Nanobody recognition of a Larkinella LytTR-type protein

A phenylalanine on a helix of the target sits among several side chains of the starting nanobody, with all three binding loops (CDR1, CDR2 and CDR3) reaching it. The target is an HTH LytTR-type domain-containing protein from Larkinella. All structures and binding outcomes here are computed, and none is measured.

Target sequence: MESTLVTHLSGWGNYTRIHYADGKEKVVCRTLKRALAKTPFSHFIRIHRKTAVNPFFVARIRWPANAQAGSARCIIKGSASPGGQSLTVSRRRIALVRRQFDQYHHVADGHS

Starting nanobody: QVQLVESGGGLVQAGGSLRLACIASGRISSNSGMAWFRQAPGKEREFVAAIIRGDAVIYYGESVKGRFTISRDNAKNTVYLQMNRLKPEDTAVYFCAALGLRYDSDSETKLVYFWGQGTQVTVSS

The two are predicted to dock like this:
């Protein structure tokens, strides 16, 4: 597993926790917004007020049945969590997050 | 169907340079994320570098920062990896990958990778 890669960021106040694929963590003194403004995290997708994910570590996203059914779930891969880790996509961000992931190539497996 | 073909691998002395190319055949959006991974014998596949859509967002694995450069020529559907100051520990099969989405249902989206067959890079000491 890529032990030097970051899977997601979690923020609180003026601090951001950096979560690595091997399960290690590092805390930096900057807001999540500032961390996302520059490399190496500028490609991360903010899914919650306090959470941003590396799209290369997202395995799947489970969308709610309708707007009132609750938040979406973002499942990420990592060596420390063999079954993956489930992170909340806040209800207000669902439409934006869906559009951000739609930037990637779309392939309809099994339809061709 | 998307196919990725890597080229440019080979044998090189430590300190030397190689340039890998990954040519995509089929229809890949110029906005698709493209990446390089590598796998050494007996080890799991390791992230090397990625380039994300037209913002030219570039991300490197820590072990290759400052030595490797990823670039993209969208007109040729080609992604390059310039590898400088190569070390024996860079020896691996290098794989090109494209990141895509698969919509399994209205309730679930999966992220998938399309992988090339790999090109061997061997760095002698």
């Amino acid at each position: 597993m890529e032990s030097t890669l970051v899977t997601h960021l979690s923020g609180w106040g003026n601090y951001t926790r950096i979560h690595y694929a091997d399960g290690k963590e590092k805390v930096v003194c900057r807001t999540l917004k500032r961390a996302l403004a520059k490399t190496p995290f500028s490609h991360f997708i903010r899914i919650h007020r306090k959470t941003a994910v590396n799209p290369f570590f997202v395995a799947r996203i489970r969308w709610p049945a309708n707007a009132q059914a609750g938040s979406a779930r973002c499942i990420i891969k990592g060596s420390a969590s063999p079954g993956g880790q489930s992170l909340t996509v806040s209800r207000r961000r669902i439409a934006l997050v869906r559009r951000q992931f739609d930037q990637y190539h779309h392939v309809a497996d099994g339809h061709s | 169907q998307v196919q990725l073909v890597e080229s440019g691998g080979g044998l090189v002395q430590a300190g030397g340079s190689l340039r890998l190319a990954c040519i995509a055949s089929g229809r890949i959006s110029s906005n698709s994320g493209m990446a390089w991974f590598r796998q050494a014998p007996g080890k799991e596949r390791e992230f090397v570098a990625a380039i994300i859509r037209g913002d030219a967002v570039i991300y490197y694995g820590e072990s290759v920062k400052g030595r490797f450069t990823i670039s993209r020529d969208n007109a040729k559907n080609t992604v390059y990896l310039q590898m400088n100051r190569l070390k024996p520990e860079d020896t691996a099969v290098y794989f090109c990958a494209a990141l895509g989405l698969r919509y399994d249902s209205d309730s679930e989206t999966k992220l998938v990778y399309f992988w090339g067959q790999g090109t061997q890079v061997t760095v002698s000491s």

Numbering is sequential along each chain and follows no antibody scheme. The phenylalanine is target Phe56, and nearby, CDR3 pairs its backbone with the target from Ala59 to Trp63. Edited residues always belong to the binder.

The first candidate changes aspartate 104 to histidine and serine 107 to threonine, both in CDR3. Its interface is predicted to bind better. Neither residue at 104 holds a steady contact, and Thr107 keeps the serine's backbone hydrogen bond with target Trp63, so the contacts leave the gain unexplained. Both edits are kept.

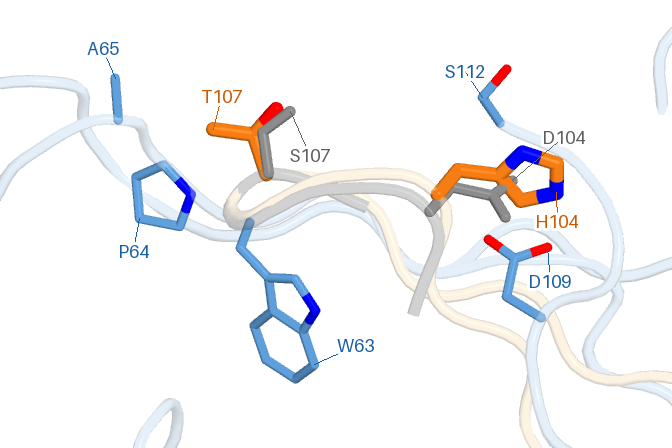
Serine 107 to threonine and aspartate 104 to histidine, with old side chains gray, new ones orange, and target residues including Trp63, Pro64 and Ala65 blue. Dashes in these pictures mark polar contacts in a single prediction; the discussion ignores those that don't recur across predictions.

Next come leucine 99 to arginine, glutamate 108 to aspartate and lysine 110 to glutamate, all in CDR3. Against the best design so far, this candidate ranks far higher for predicted binding. Leu99 only rested against target Pro55, Phe56 and Tyr104, whereas Arg99 stays against Tyr104 and hydrogen-bonds to the backbone of Pro55, Phe56 and Val58. Asp108 preserves a salt bridge with target Arg60, and Glu110 removes a positive charge beside that arginine. Both the new bonds and the better charge match plausibly help. All three edits carry forward.

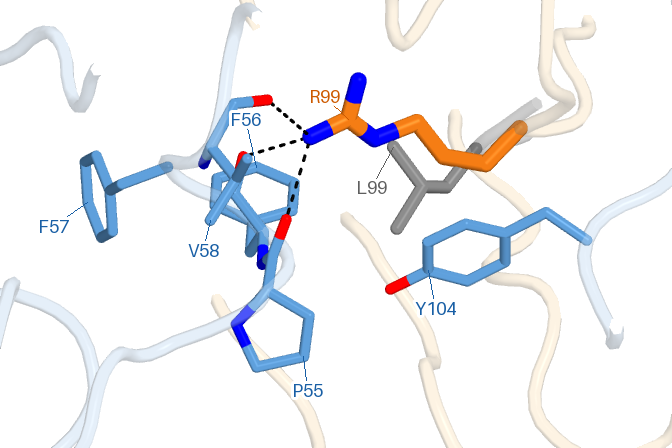
Leucine 99 to arginine, with target Pro55, Phe56, Val58 and Tyr104.

With leucine 111 to tryptophan and phenylalanine 114 to asparagine in CDR3, modeling suggests that the binder roughly retains its affinity. Trp111 still meets target Val58 and Phe101 but trades packing with Ala59 and Tyr104 for Arg60 and Ile61. Asn114 gives up target His105 and Val107, and the pose shifts. Gains and losses may cancel, and neither edit is kept.

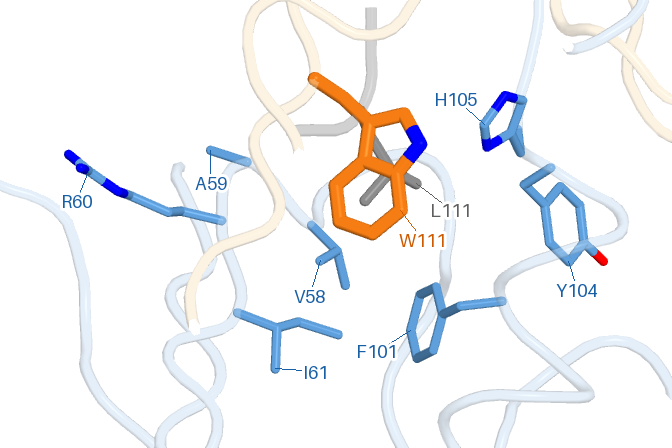
Leucine 111 to tryptophan, with target Val58, Ile61, Phe101 and Tyr104.

A candidate with tyrosine 59 to glutamate in CDR2 and threonine 107 to asparagine is expected to bind more weakly than the best design so far. The tyrosine lay against target Phe56 and hydrogen-bonded to His43 and Asn54, while glutamate retains only a contact with Thr4. Asn107 exchanges packing on target Trp63 and Ala65 for a bond to the Pro64 backbone. Losing the tyrosine's ring and hydroxyl is a likely cost, and both edits are dropped.

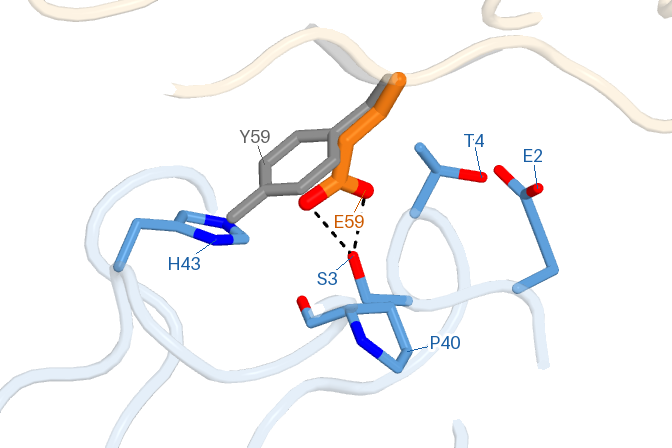
Tyrosine 59 to glutamate near target Thr4 and His43, with the old binder laid onto the new pose.

The computed call for tyrosine 103 to arginine and histidine 104 to glutamate in CDR3 is essentially no change. Arg103 turns a hydrogen bond with target Asp102 into a salt bridge, but leaves His106 and approaches the positive Arg98, which may offset the attraction. Position 104 only grazes target Arg60 either way. The edits are set aside.

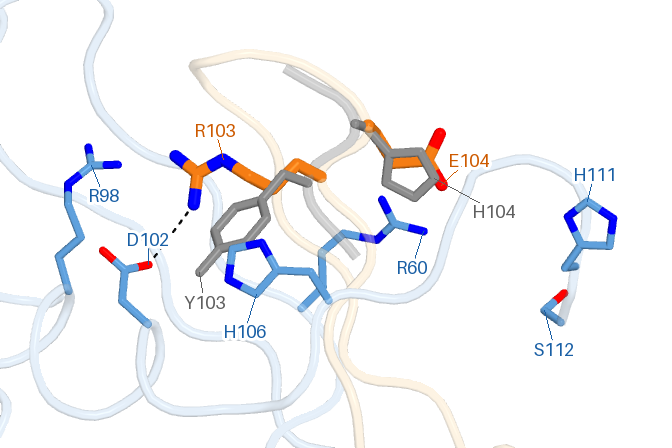
Tyrosine 103 to arginine and histidine 104 to glutamate, with target Arg60, Arg98, Asp102 and His106.

Carrying glycine 33 to proline in CDR1 and arginine 102 to glutamine in CDR3, the binder outperforms the best design so far in predicted binding. Pro33 settles against target Tyr104, where glycine had no steady partner. Gln102 contacts and hydrogen-bonds to target His111, whereas arginine merely brushed Val107. Either edit could account for the gain, and both are kept.

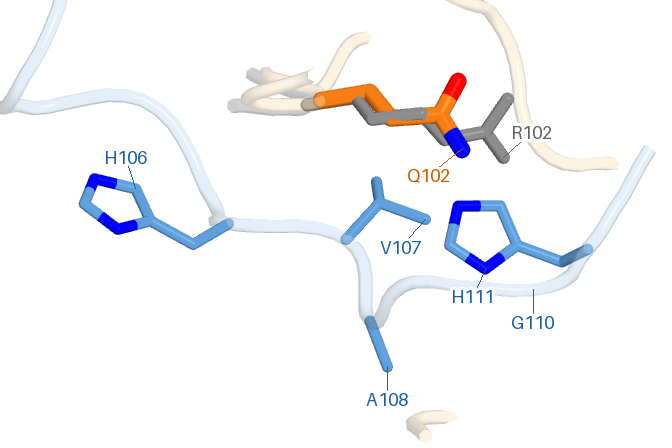
Arginine 102 to glutamine, with target Val107 and His111.

For proline 33 to glycine with leucine 111 to phenylalanine, the interface is predicted to bind far worse. Both positions lose target Tyr104, although Phe111 picks up His105, and neighboring CDR1 residues lose their bonds to the target backbone. A more flexible CDR1 may be part of the cost. The candidate is discarded.

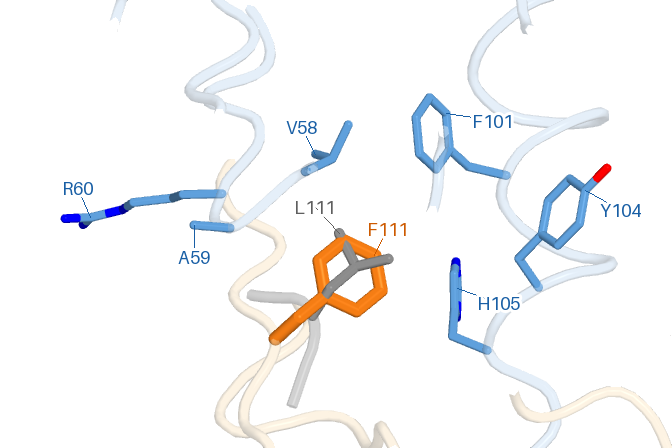
Leucine 111 to phenylalanine, with target Val58, Phe101, Tyr104 and His105.

Tyrosine 103 to lysine with phenylalanine 114 to proline ranks below the best design so far for computed binding. Lys103 forms a salt bridge with target Asp102 but abandons His106, and Pro114 holds target Val107 but loses His105. The two aromatic rings seem to cover these histidines in a way their replacements cannot. Neither edit stays.

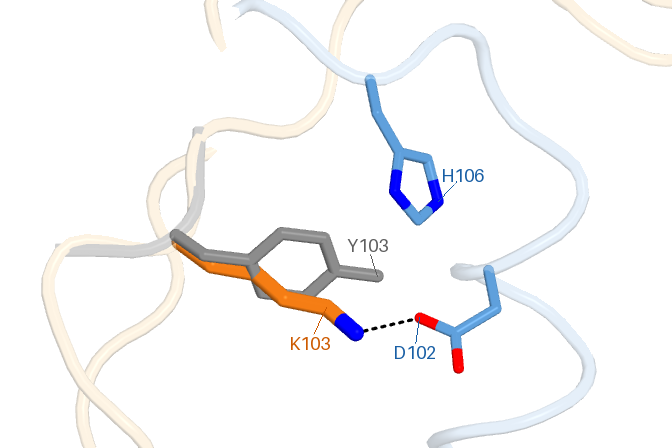
Tyrosine 103 to lysine, with target Asp102 and His106.

After arginine 53 to serine in CDR2 and leucine 111 to methionine, modeling suggests that the binder loses affinity. The short serine no longer reaches target His43. Methionine keeps target Val58 and Ala59 but misses Phe101 and Tyr104, so branched leucine may fit this hydrophobic patch more closely. Both edits are dropped.

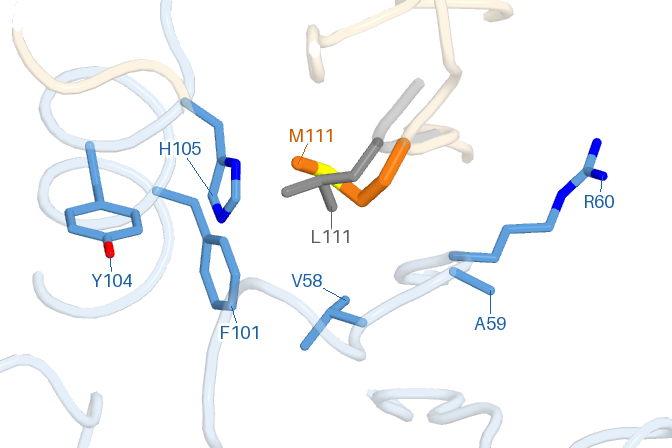
Leucine 111 to methionine, with target Val58, Ala59, Phe101 and Tyr104.

Another candidate combines isoleucine 52 to leucine in CDR2, arginine 99 to phenylalanine and glutamine 102 to arginine. It is expected to bind much more weakly than the best design so far. Leu52 adds target His43, while Arg102 loses the bond to His111. Phe99 touches target Phe56 but leaves Tyr104 and cannot donate arginine's hydrogen bonds, probably a substantial penalty. None of the edits is kept.

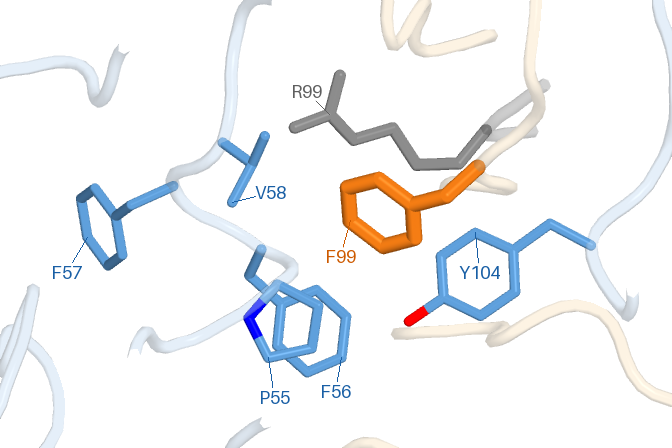
Arginine 99 to phenylalanine, with target Phe56, Val58 and Tyr104.

The predicted result of valine 112 to glycine and tyrosine 113 to leucine, late in CDR3, is a loss. The old residues only skimmed the target, at Val107 and at Met1 and Phe56 respectively, and the new ones touch even less. The pose shifts, hinting that these positions support the loop's shape. The candidate is set aside.

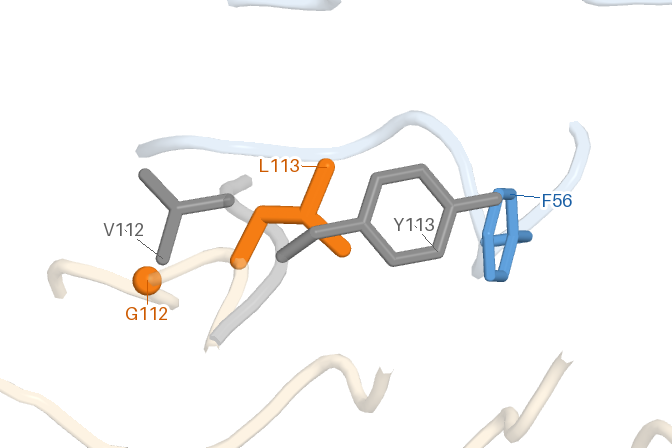
Tyrosine 113 to leucine and valine 112 to glycine near target Phe56, with the old binder laid onto the new pose.

With arginine 27 to lysine and serine 29 to aspartate in CDR1, plus aspartate 108 to threonine, the binder falls far short of the best design so far in modeled binding. Lys27 gains target His106, but Asp29 loses the bond to the Gln103 backbone. Neutral Thr108 forfeits salt bridges with target Arg60 and Arg62, and a new bridge from binder Glu110 to Arg60 apparently cannot make up the losses. The edits are dropped.

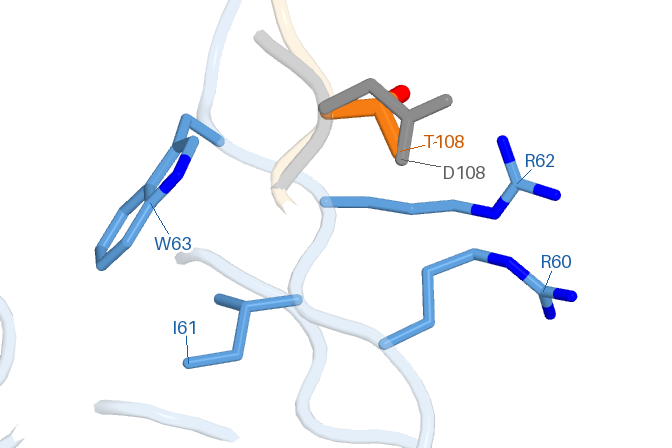
Aspartate 108 to threonine, with target Arg60 and Arg62.

For tyrosine 59 to serine with glycine 100 to valine in CDR3, the interface is predicted to bind worse. Val100 makes firmer contact with target His105 and Val107. Ser59, however, bonds only to target Ser3, giving up Leu5, His43, Asn54 and Phe56, which again suggests that the tyrosine matters. Neither edit is kept.

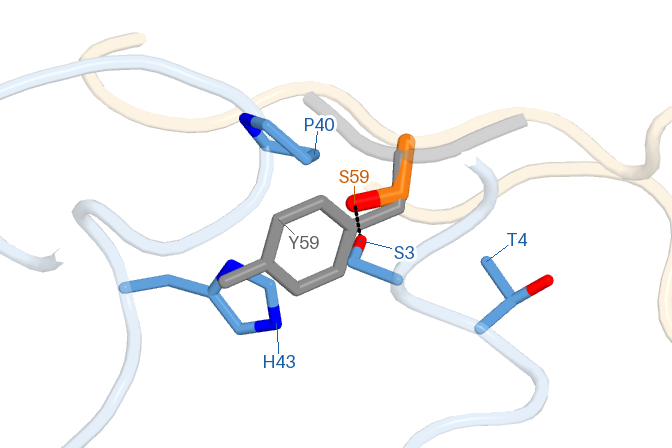
Tyrosine 59 to serine near target Ser3 and His43, with the old binder laid onto the new pose.

Valine 57 to isoleucine in CDR2 with leucine 101 to asparagine in CDR3 ranks about level with the best design so far for predicted binding. Ile57 still meets target His43. Asn101 exchanges leucine's packing for a hydrogen bond to the backbone of target Phe101, and keeps the backbone pairing with His105 and Val107, perhaps the more important feature. The edits are not adopted.

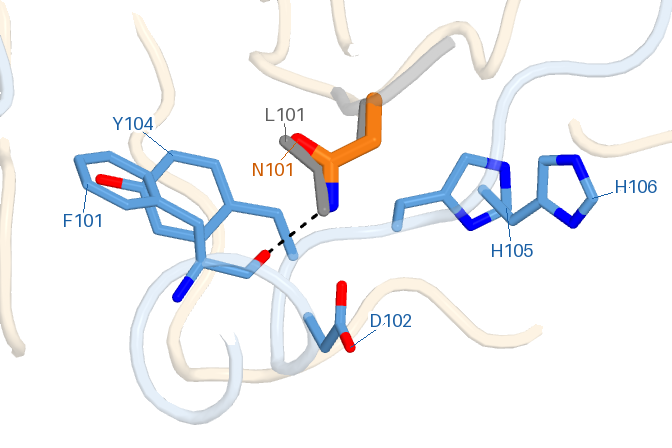
Leucine 101 to asparagine, with target Phe101, Tyr104 and His105.

Upon serine 29 to glycine and arginine 99 to tryptophan, modeling suggests a large loss of affinity. Gly29 loses the bond to target Gln103. Trp99, like phenylalanine before it, lies against target Phe56 without bonding to its backbone or that of Val58, so aromatic bulk seems a poor substitute for arginine's donors. The candidate is discarded.

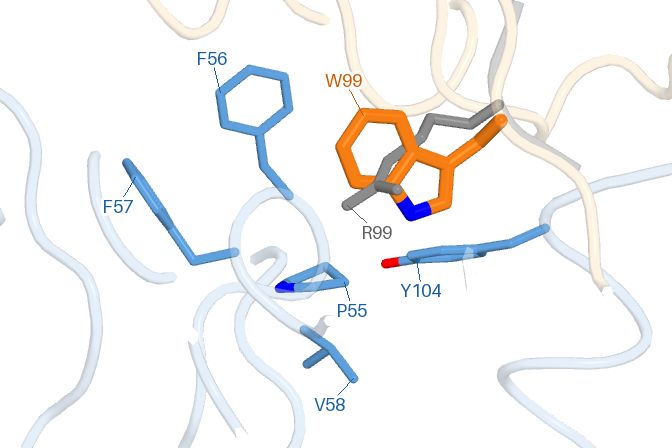
Arginine 99 to tryptophan, with target Phe56, Val58 and Tyr104.

Serine 29 to tryptophan with leucine 101 to phenylalanine is expected to give far weaker binding than the best design so far. Trp29 swaps the bond to target Gln103 for contact with His106. The new phenylalanine touches target Phe101 and His105, but the backbone pairing with His105 and Val107, which asparagine preserved, disappears. The ring may push the chains apart. Both edits are dropped.

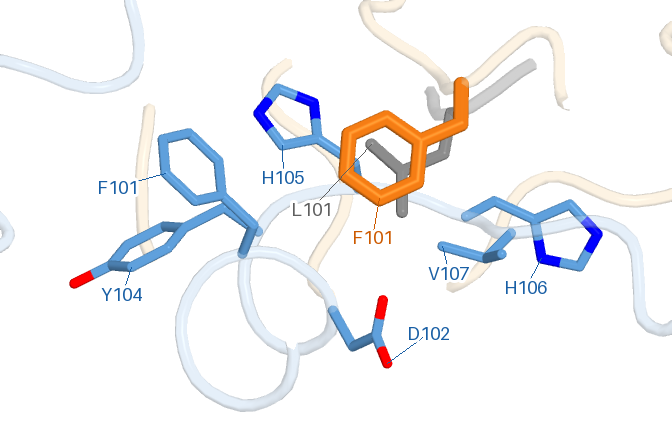
Leucine 101 to phenylalanine, with target Phe101, His105 and Val107.

The computed call for aspartate 106 to tryptophan in CDR3 and leucine 111 to phenylalanine is a loss. Position 106, previously at the fringe, gains target Ala65 and a backbone bond to Arg98, while Phe111 gains target Ile61 and again loses Tyr104. Two setbacks cast doubt on phenylalanine here, though neither isolates it, and the Trp111 candidate lost Tyr104 with no net penalty. Neither edit stays.

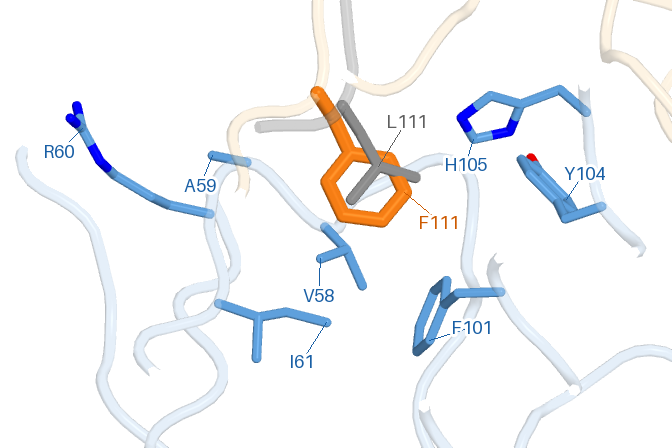
Leucine 111 to phenylalanine, with target Val58, Ile61, Phe101 and Tyr104.

Carrying glutamine 102 to arginine and tyrosine 113 to phenylalanine, the binder outperforms the best design so far in predicted binding. Phe113 sits against target Met1 and Phe56, which tyrosine only grazed. Arg102 gives up the bond to target His111 and lies loosely along Val107 to His111, and binder Ser29 loses its bond to target Gln103. Closer packing without the hydroxyl is a plausible cause, although arginine may also benefit from the nearby target Asp109. Both edits are kept.

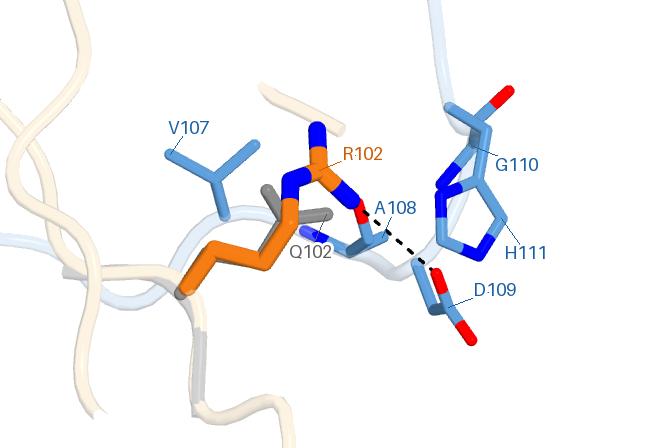
Glutamine 102 to arginine, with target Val107, Asp109 and His111.

This candidate is the best overall, with a confidently modeled interface and predicted binding far better than that of the start.

Final nanobody: QVQLVESGGGLVQAGGSLRLACIASGRISSNSPMAWFRQAPGKEREFVAAIIRGDAVIYYGESVKGRFTISRDNAKNTVYLQMNRLKPEDTAVYFCAARGLRYHSDTDTELVFFWGQGTQVTVSS

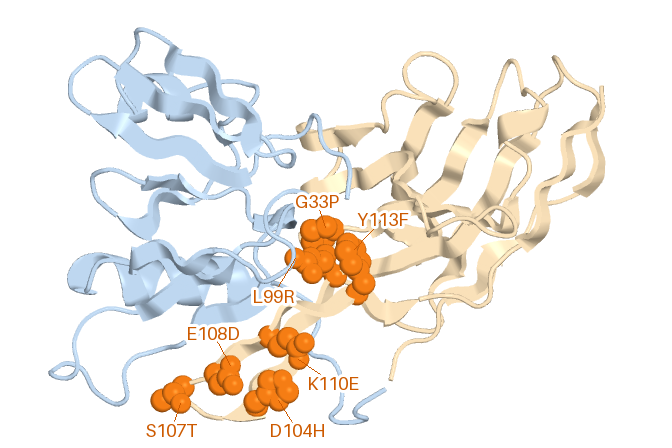
The final complex, with the target pale blue, the binder pale orange and side chains that differ from the start as orange spheres.

The predictions favor a binder that surrounds target Phe56 with nonpolar side chains, here Pro33, Phe47, Ala50, Ile52 and Phe113, while satisfying the polar groups nearby. Binder position 99 is best served by an arginine donating hydrogen bonds to the target backbone, and position 59 by a tyrosine that both packs and bonds. Along CDR3 they favor an acid at 108 facing target Arg60 and Arg62, a leucine at 111 against target Val58, Phe101 and Tyr104, and intact backbone pairing from binder positions 101, 107, 109 and 111.

Because the edits come in groups, each assignment is an inference. Within that limit, the predictions disfavor aromatics at 99, serine or glutamate at 59, loss of the charge at 108, a ring at 101 that breaks the pairing, phenylalanine or methionine at 111, and glycine at 33 or 112.